Scientist: The target is a CIA30 family protein from Lutibacter, with this sequence: MIVTNSTYVIFDYNKKTDIFNWKIINDAVMGGKSKSTFYLNEEGEGTFEGTVSTENNGGFSFLRHRFEKLNISEFSTILLQIKGDGKKYQFRMKSNKYDQHSYVADFQTTNKWQLLEIPLAEFAPTFRGRKLNMDKYNGEQVEEIGFLIGNKSNEQFKLLIKSISFK

The starting design is a 66-residue minibinder: MEKPIITVKALEINDEGQRPFRPRYPDGSEWEAYMEPDPDDTIEQQLEEVIDLLSEFRPNLEFVAA

This is the structural model for those sequences.
Amino acid sequence: MIVTNSTYVIFDYNKKTDIFNWKIINDAVMGGKSKSTFYLNEEGEGTFEGTVSTENNGGFSFLRHRFEKLNISEFSTILLQIKGDGKKYQFRMKSNKYDQHSYVADFQTTNKWQLLEIPLAEFAPTFRGRKLNMDKYNGEQVEEIGFLIGNKSNEQFKLLIKSISFK
Amino acid sequence: MEKPIITVKALEINDEGQRPFRPRYPDGSEWEAYMEPDPDDTIEQQLEEVIDLLSEFRPNLEFVAA
């Protein structure tokens, strides 16, 4: 029996989600060659696409969204309504936007629309690529979310996003 | 053998609203990239975010704020 009915919507393709607080961080800062963009397509879907290159010590593209700190203690799961390209991505969260560590969960995409349900308890704390010896995400608050692509190869990628919500 | 050290300098926001970053490798090579800060970011906070991500994907290099 599923008891909880509440959801909190962070992004919904049907509406008015302001994307000015979404930023791309690429490896170009160290001379890398990855290129990407984020925009809303004609249907209103978030479109994160581009190329990842391992040249010049690169290898990733990161899309992040910061917002007013949100209490999520009543939720247990993040729901992603997405259409990928068969590649693996990370979903990343920070409790506070200037924390050094992030909470990370990998997810696999297909070439079709999926509704992914990722339990918040599965997110592992990571700092500079090291899994930290601390408790997994306690699920109480969030100030930043993001999507990262970087599979240690040159790759073209495209991720469509219809919605992001907690339940 | 010690990790190569890359220094990363962050500069003041330009007229386009972008913050320049200049990594410098031990061989003296250098380039410049740009990133728009969030409204409340300090230079230090923005630089740390960049260094944290670079360090994650290139753990055999050391990135240090200049």
């Amino acid at each position: 029996m599923i008891v909880t009915n509440s959801t909190y919507v962070i992004f919904d393709y049907n509406k008015k989600t302001d994307i000015f607080n979404w930023k791309i961080i690429n490896d170009a800062v160290m001379g890398g060659k990855s290129k990407s963009t984020f925009y809303l397509n004609e249907e209103g879907e978030g479109t994160f696409e581009g190329t990842v290159s391992t040249e010049n010590n690169g290898g990733f593209s990161f899309l992040r969204h910061r917002f007013e700190k949100l209490n999520i203690s009543e939720f247990s799961t993040i729901l992603l309504q997405i259409k990928g390209d068969g590649k693996k991505y990370q979903f990343r969260m920070k409790s506070n936007k200037y924390d050094q560590h992030s909470y990370v969960a990998d997810f696999q995409t297909t070439n079709k629309w999926q509704l992914l349900e990722i339990p918040l308890a599965e997110f592992a704390p990571t700092f500079r690529g090291r899994k930290l010896n601390m408790d997994k995400y306690n699920g109480e608050q969030v100030e930043e979310i993001g999507f990262l692509i970087g599979n240690k190869s040159n790759e073209q990628f495209k991720l469509l996003i219809k919605s992001i919500s907690f339940k | 053998m010690e990790k190569p050290i890359i220094t990363v300098k962050a500069l003041e926001i330009n007229d386009e609203g972008q913050r320049p970053f200049r990594p410098r490798y031990p061989d003296g090579s250098e380039w410049e990239a740009y990133m728009e800060p969030d409204p409340d970011d300090t230079i230090e906070q923005q630089l740390e975010e960049v260094i944290d991500l670079l360090s994650e994907f290139r753990p055999n290099l050391e990135f240090v704020a200049a």

Where does it sit?

Colleague: Across target strands and neighboring loops. The target offers a hydrophobic patch at Ile25, Phe60 and Phe62, basic residues including Arg64 and Arg66, and glycine-rich loops. The structures come from modelling, and the effects on binding are predicted by scoring them, not measured.

Scientist: What does F57N, in the binder's helix, do?

Colleague: It is expected to enhance affinity greatly, and this design becomes the parent, the basis for further edits. Phe57 lies against target Phe60, Leu148 and Gly150, whereas asparagine hydrogen-bonds to Gly150's backbone. The binder also shifts, giving up some contacts with target Val29 and Met30, while its Glu32 and Tyr34 form backbone hydrogen bonds with target Ala28 and Asn26. That strand-like pairing may explain much of the gain.

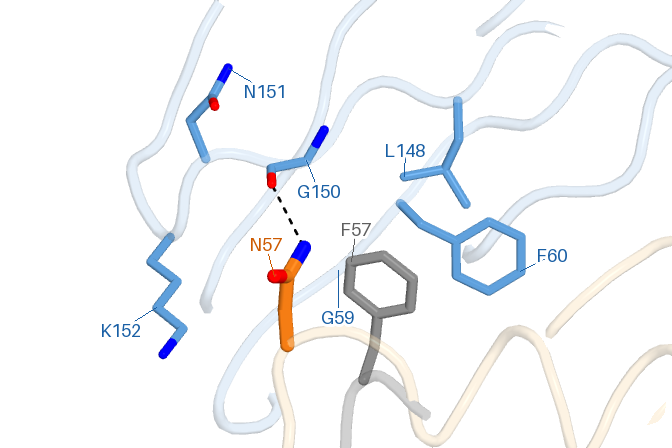
F57N beside target Phe60, Leu148 and Gly150, with the old side chain gray, the new one orange and target residues blue. These views use one predicted model apiece and draw its polar contacts as dashes; the text follows the consensus of the predictions, so the two can differ.

Scientist: And E32A, in the third strand?

Colleague: It ranks far worse than the parent. The backbone bond to target Ala28 survives, so the local contacts don't explain the drop. Farther away, binder Asn57 loses its bond to target Gly150, which may contribute.

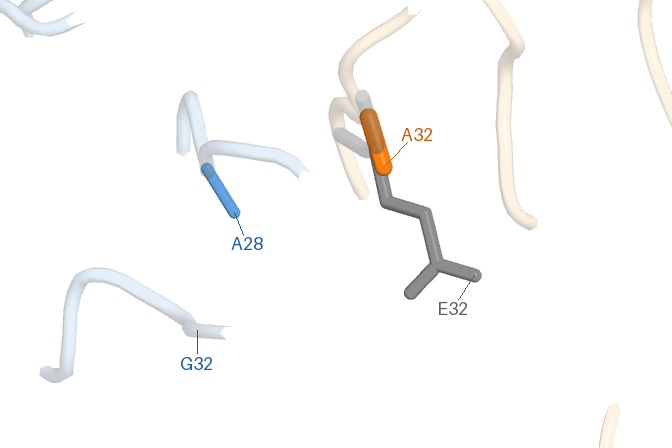
E32A with target Ala28 and Gly32.

Scientist: How does the loop edit Y25L fare?

Colleague: It is computed to be strongly unfavorable. Tyrosine hydrogen-bonds to target Asn57, which leucine only grazes. The binder shifts and loses its backbone pairing with target Asn26 and Ala28, suggesting that tyrosine helps hold this parent in place.

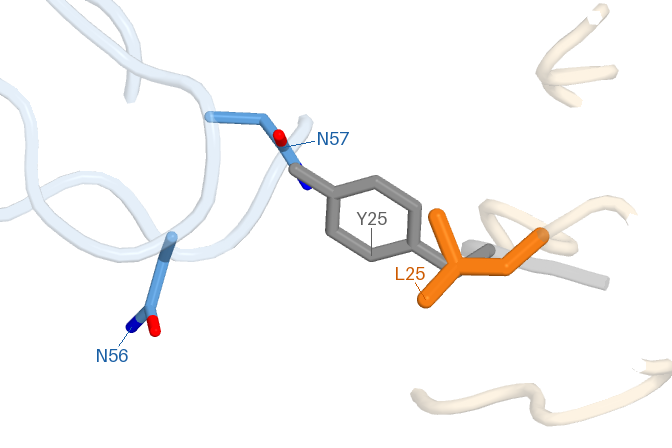
Y25L with target Asn56 and Asn57.

Scientist: What about R58S, just past the helix?

Colleague: That is predicted to destabilize the complex considerably. Arginine forms a salt bridge with target Asp27 and hydrogen-bonds to the backbone of target Asn56 and Gly58. Serine merely brushes target Asn57 and Lys152, and probably lacks the reach and charge to substitute.

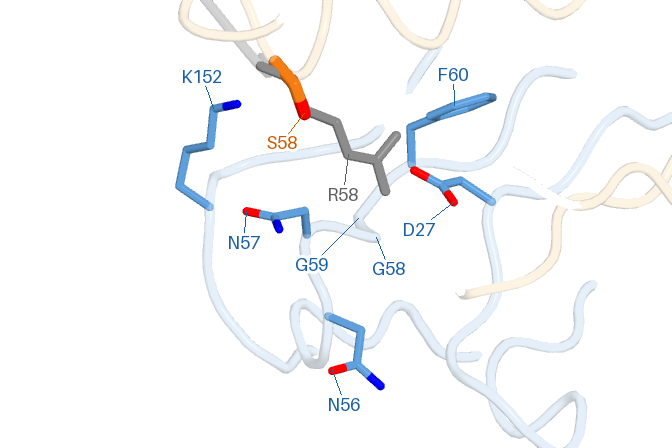
R58S with target Asp27, Asn56, Asn57 and Gly58.

Scientist: What happens with A33V, in the third strand?

Colleague: The design is superior by the score and becomes the parent. Both side chains rest against target Asp27. Valine's branched shape suits strands, so it may steady the segment that pairs with the target. Contacts also change elsewhere, including a new salt bridge from binder Asp41 to target Arg64.

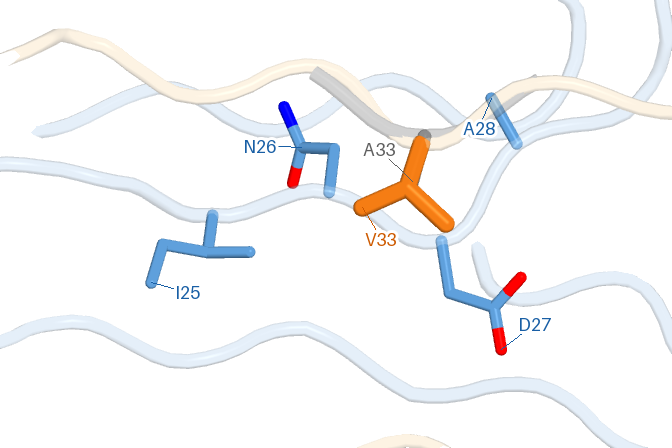
A33V with target Asn26, Asp27 and Ala28.

Scientist: And Y25L on this parent?

Colleague: It ranks about the same, so Tyr25 stays. The hydrogen bond to target Asn57 disappears again, but now the backbone pairing holds. Perhaps Val33 makes the arrangement less dependent on tyrosine. An edit's cost can depend on the rest of the binder.

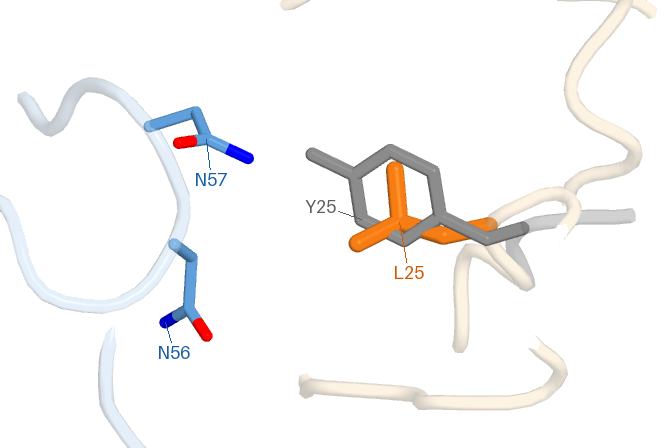
Y25L beside target Asn56 and Asn57.

Scientist: What does V33Y do in the third strand?

Colleague: It is expected to reduce affinity sharply. Tyrosine reaches beyond target Asp27 to Gly58 and Phe60, but binder Glu36 loses its backbone pairing with target Ile24. Taken with alanine and valine, this suggests that modest bulk fits here, while a large ring disturbs the alignment.

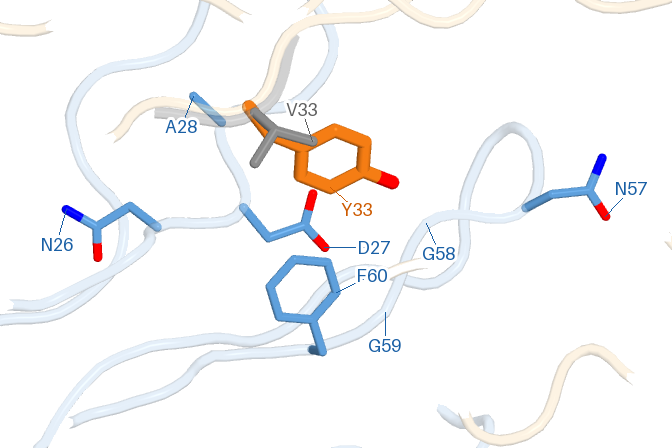
V33Y with target Asp27, Gly58 and Phe60.

Scientist: How about W31F, in the loop before that strand?

Colleague: It is far inferior by the score. Phenylalanine keeps the contact with target Asn56 but loses the hydrogen bond to target Asp27. Tryptophan's ring NH therefore seems to matter, beyond its aromatic surface.

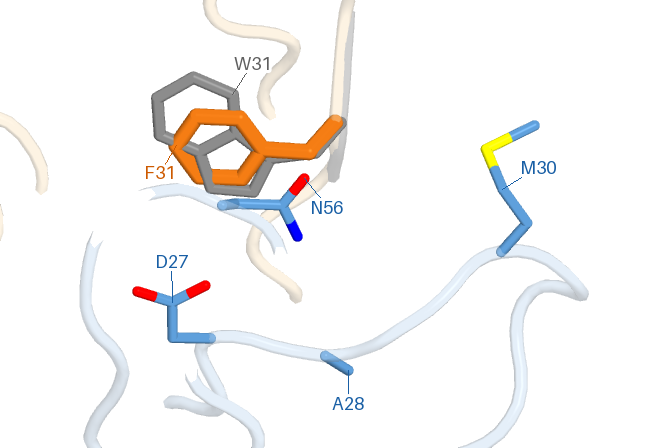
W31F with target Asp27 and Asn56.

Scientist: And N57W, in the binder's helix?

Colleague: It is computed to be roughly neutral, so asparagine stays. In this parent, asparagine hydrogen-bonds to target Gly59's backbone. Tryptophan bonds to the backbones of Gly58 and Gly59 and also reaches target Leu148 and Gly150. Losses elsewhere, including binder Asp52's contacts with target Arg128, may offset that. Both residues can donate a side-chain hydrogen bond, unlike the original phenylalanine.

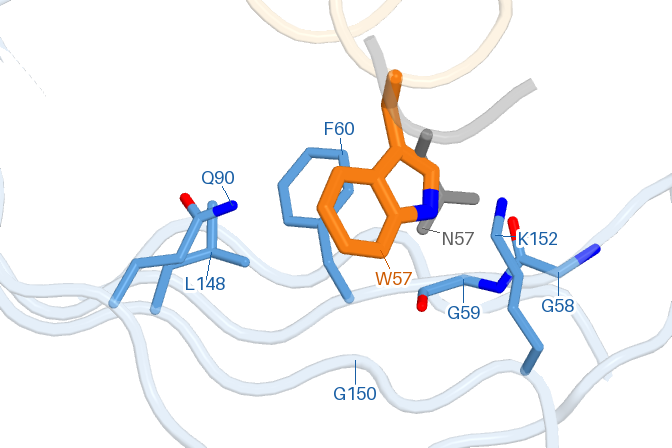
N57W with target Gly58, Gly59, Leu148 and Gly150.

Scientist: What comes of the loop edit E30Y?

Colleague: Predicted affinity hardly changes, and the parent stands. Glutamate only skims target Met30, and tyrosine finds no lasting contact, so the position looks peripheral.

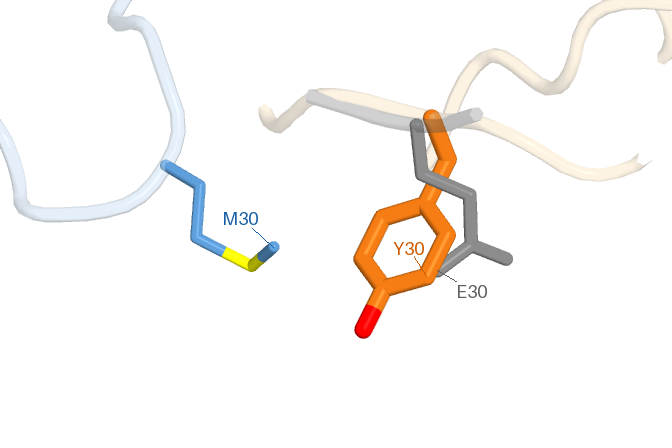
E30Y with target Met30.

Scientist: What about E49D, in the helix?

Colleague: It ranks about level with the parent and isn't kept. The shorter aspartate loses packing against target Ile25 and Arg64, but retains salt bridges to Arg64 and Arg66 and adds one to target Lys94. It also avoids the like charge of target Glu144. These changes may cancel out.

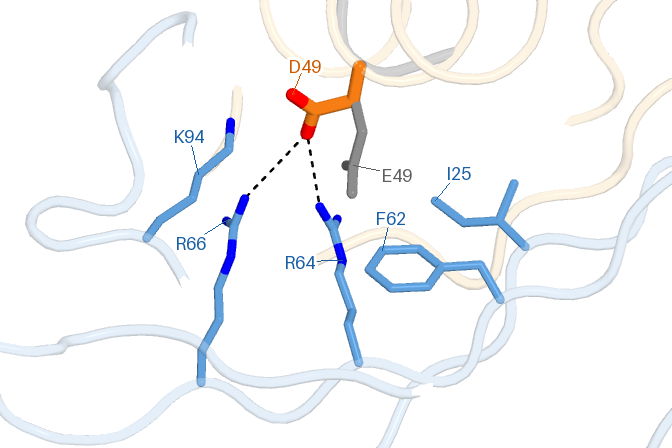
E49D with target Ile25, Arg64, Arg66 and Lys94.

Scientist: And E36D, just after the third strand?

Colleague: The score is essentially unchanged, and Glu36 remains. Either residue lies against target Lys23 and Ile24 and pairs with Ile24's backbone, apparently with no need for the extra length.

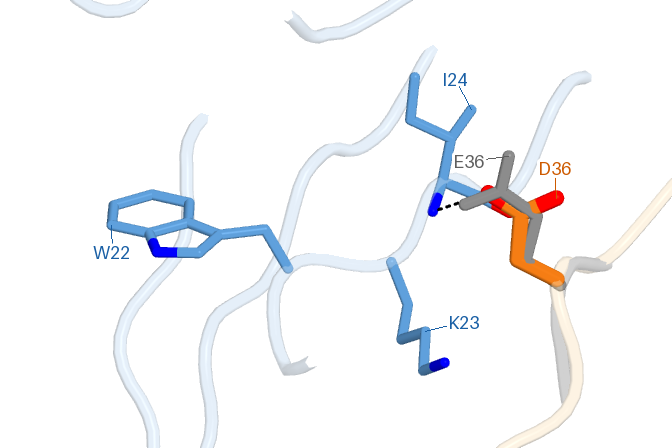
E36D with target Lys23 and Ile24.

Scientist: How does the helix edit L53E turn out?

Colleague: It is predicted to destabilize the complex severely. Leucine nestles against target Ile25, Phe60 and Phe62. With glutamate, the binder cannot be placed reliably, so its contacts are unknown. The likely problem is burying a charge on a hydrophobic patch.

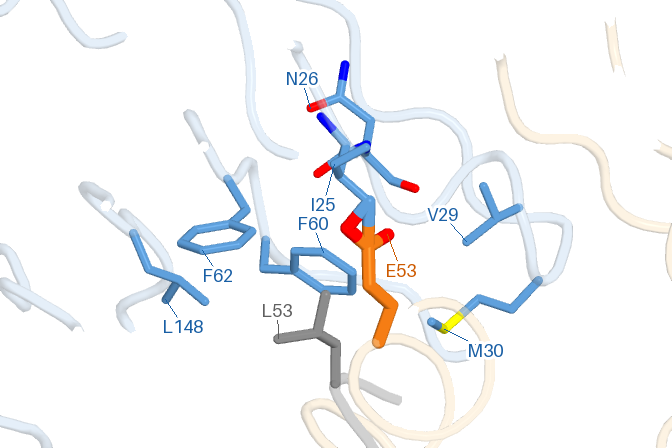
L53E with target Ile25, Phe60 and Phe62.

Scientist: What does Y34F do, in the third strand?

Colleague: Affinity is expected to stay about the same, and the edit isn't carried forward. Both residues pair with target Asn26 through the backbone and lean on target Ala28, so the hydroxyl appears dispensable.

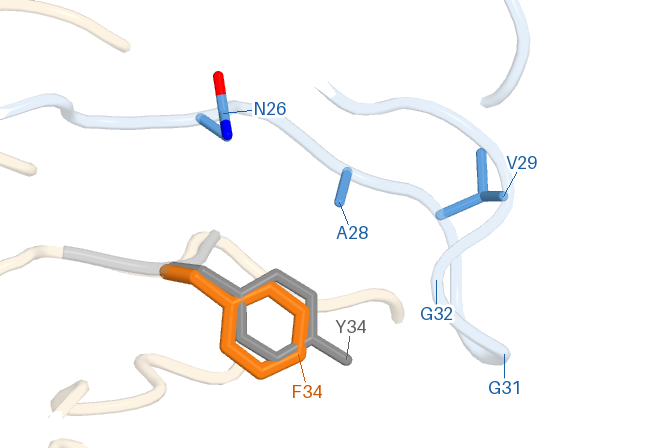
Y34F with target Asn26 and Ala28.

Scientist: How about D41N, in the loop before the helix?

Colleague: This design ranks much worse. Aspartate forms salt bridges with target Arg64 and Arg66 and hydrogen-bonds to target Tyr98. Asparagine manages only a hydrogen bond to Arg66. Since their shapes are so similar, the lost charge is the probable cause.

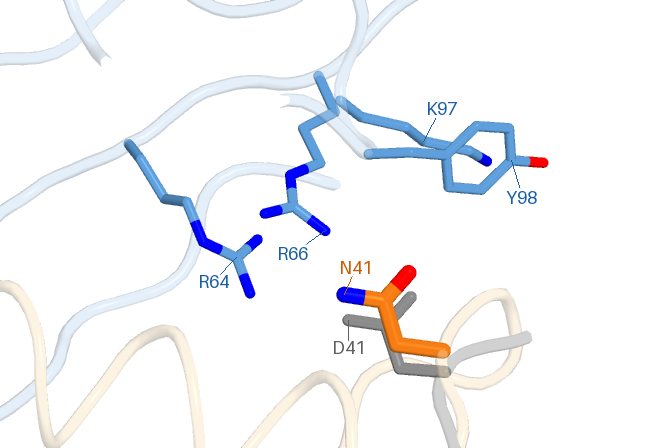
D41N with target Arg64, Arg66 and Tyr98.

Scientist: And D40E, in the same loop?

Colleague: It is computed to make little difference, so Asp40 stays. Aspartate sits at the fringe of target Lys97 and Tyr98, while glutamate reaches Lys97 for a salt bridge. Such a pair may add little if water competes for both charges.

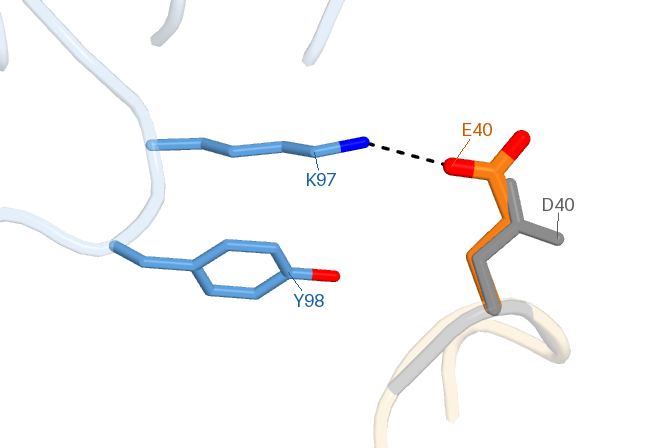
D40E with target Lys97 and Tyr98.

Scientist: Which design is best overall?

Colleague: The one carrying F57N and A33V. It ranks far better than the start, and its interface is predicted with confidence. Its sequence is: MEKPIITVKALEINDEGQRPFRPRYPDGSEWEVYMEPDPDDTIEQQLEEVIDLLSENRPNLEFVAA

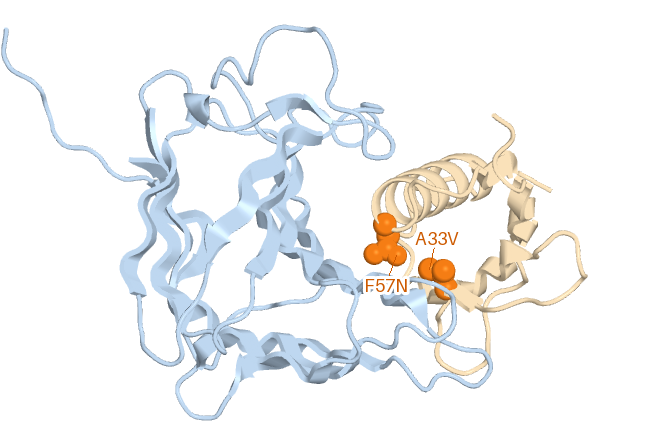
The whole final complex, with the target pale blue, the binder pale orange and the side chains from F57N and A33V as orange spheres.

Scientist: So what does this target want from a binder?

Colleague: The predictions favor backbone pairing from binder positions 32, 34 and 36 to target Ala28, Asn26 and Ile24, with a compact, branched valine at 33. They favor hydrophobic Leu53 on the target's Ile25, Phe60 and Phe62 patch, and acidic residues at binder positions 41 and 49 facing target Arg64 and Arg66. Around target Asp27 and the glycine-rich loop nearby, they favor hydrogen-bond donors on the binder: Trp31, the long, positive Arg58, and asparagine or tryptophan at 57.

They argue against putting a charge at binder position 53, neutralizing 41, shortening 58 to serine, removing the donor at 31 or placing a large ring at 33. Glu32 is worth keeping, though the reason is unclear, and the value of Tyr25 depends on the parent. Extra bulk or reach at the margins, as at 30 and 40, brings little predicted benefit.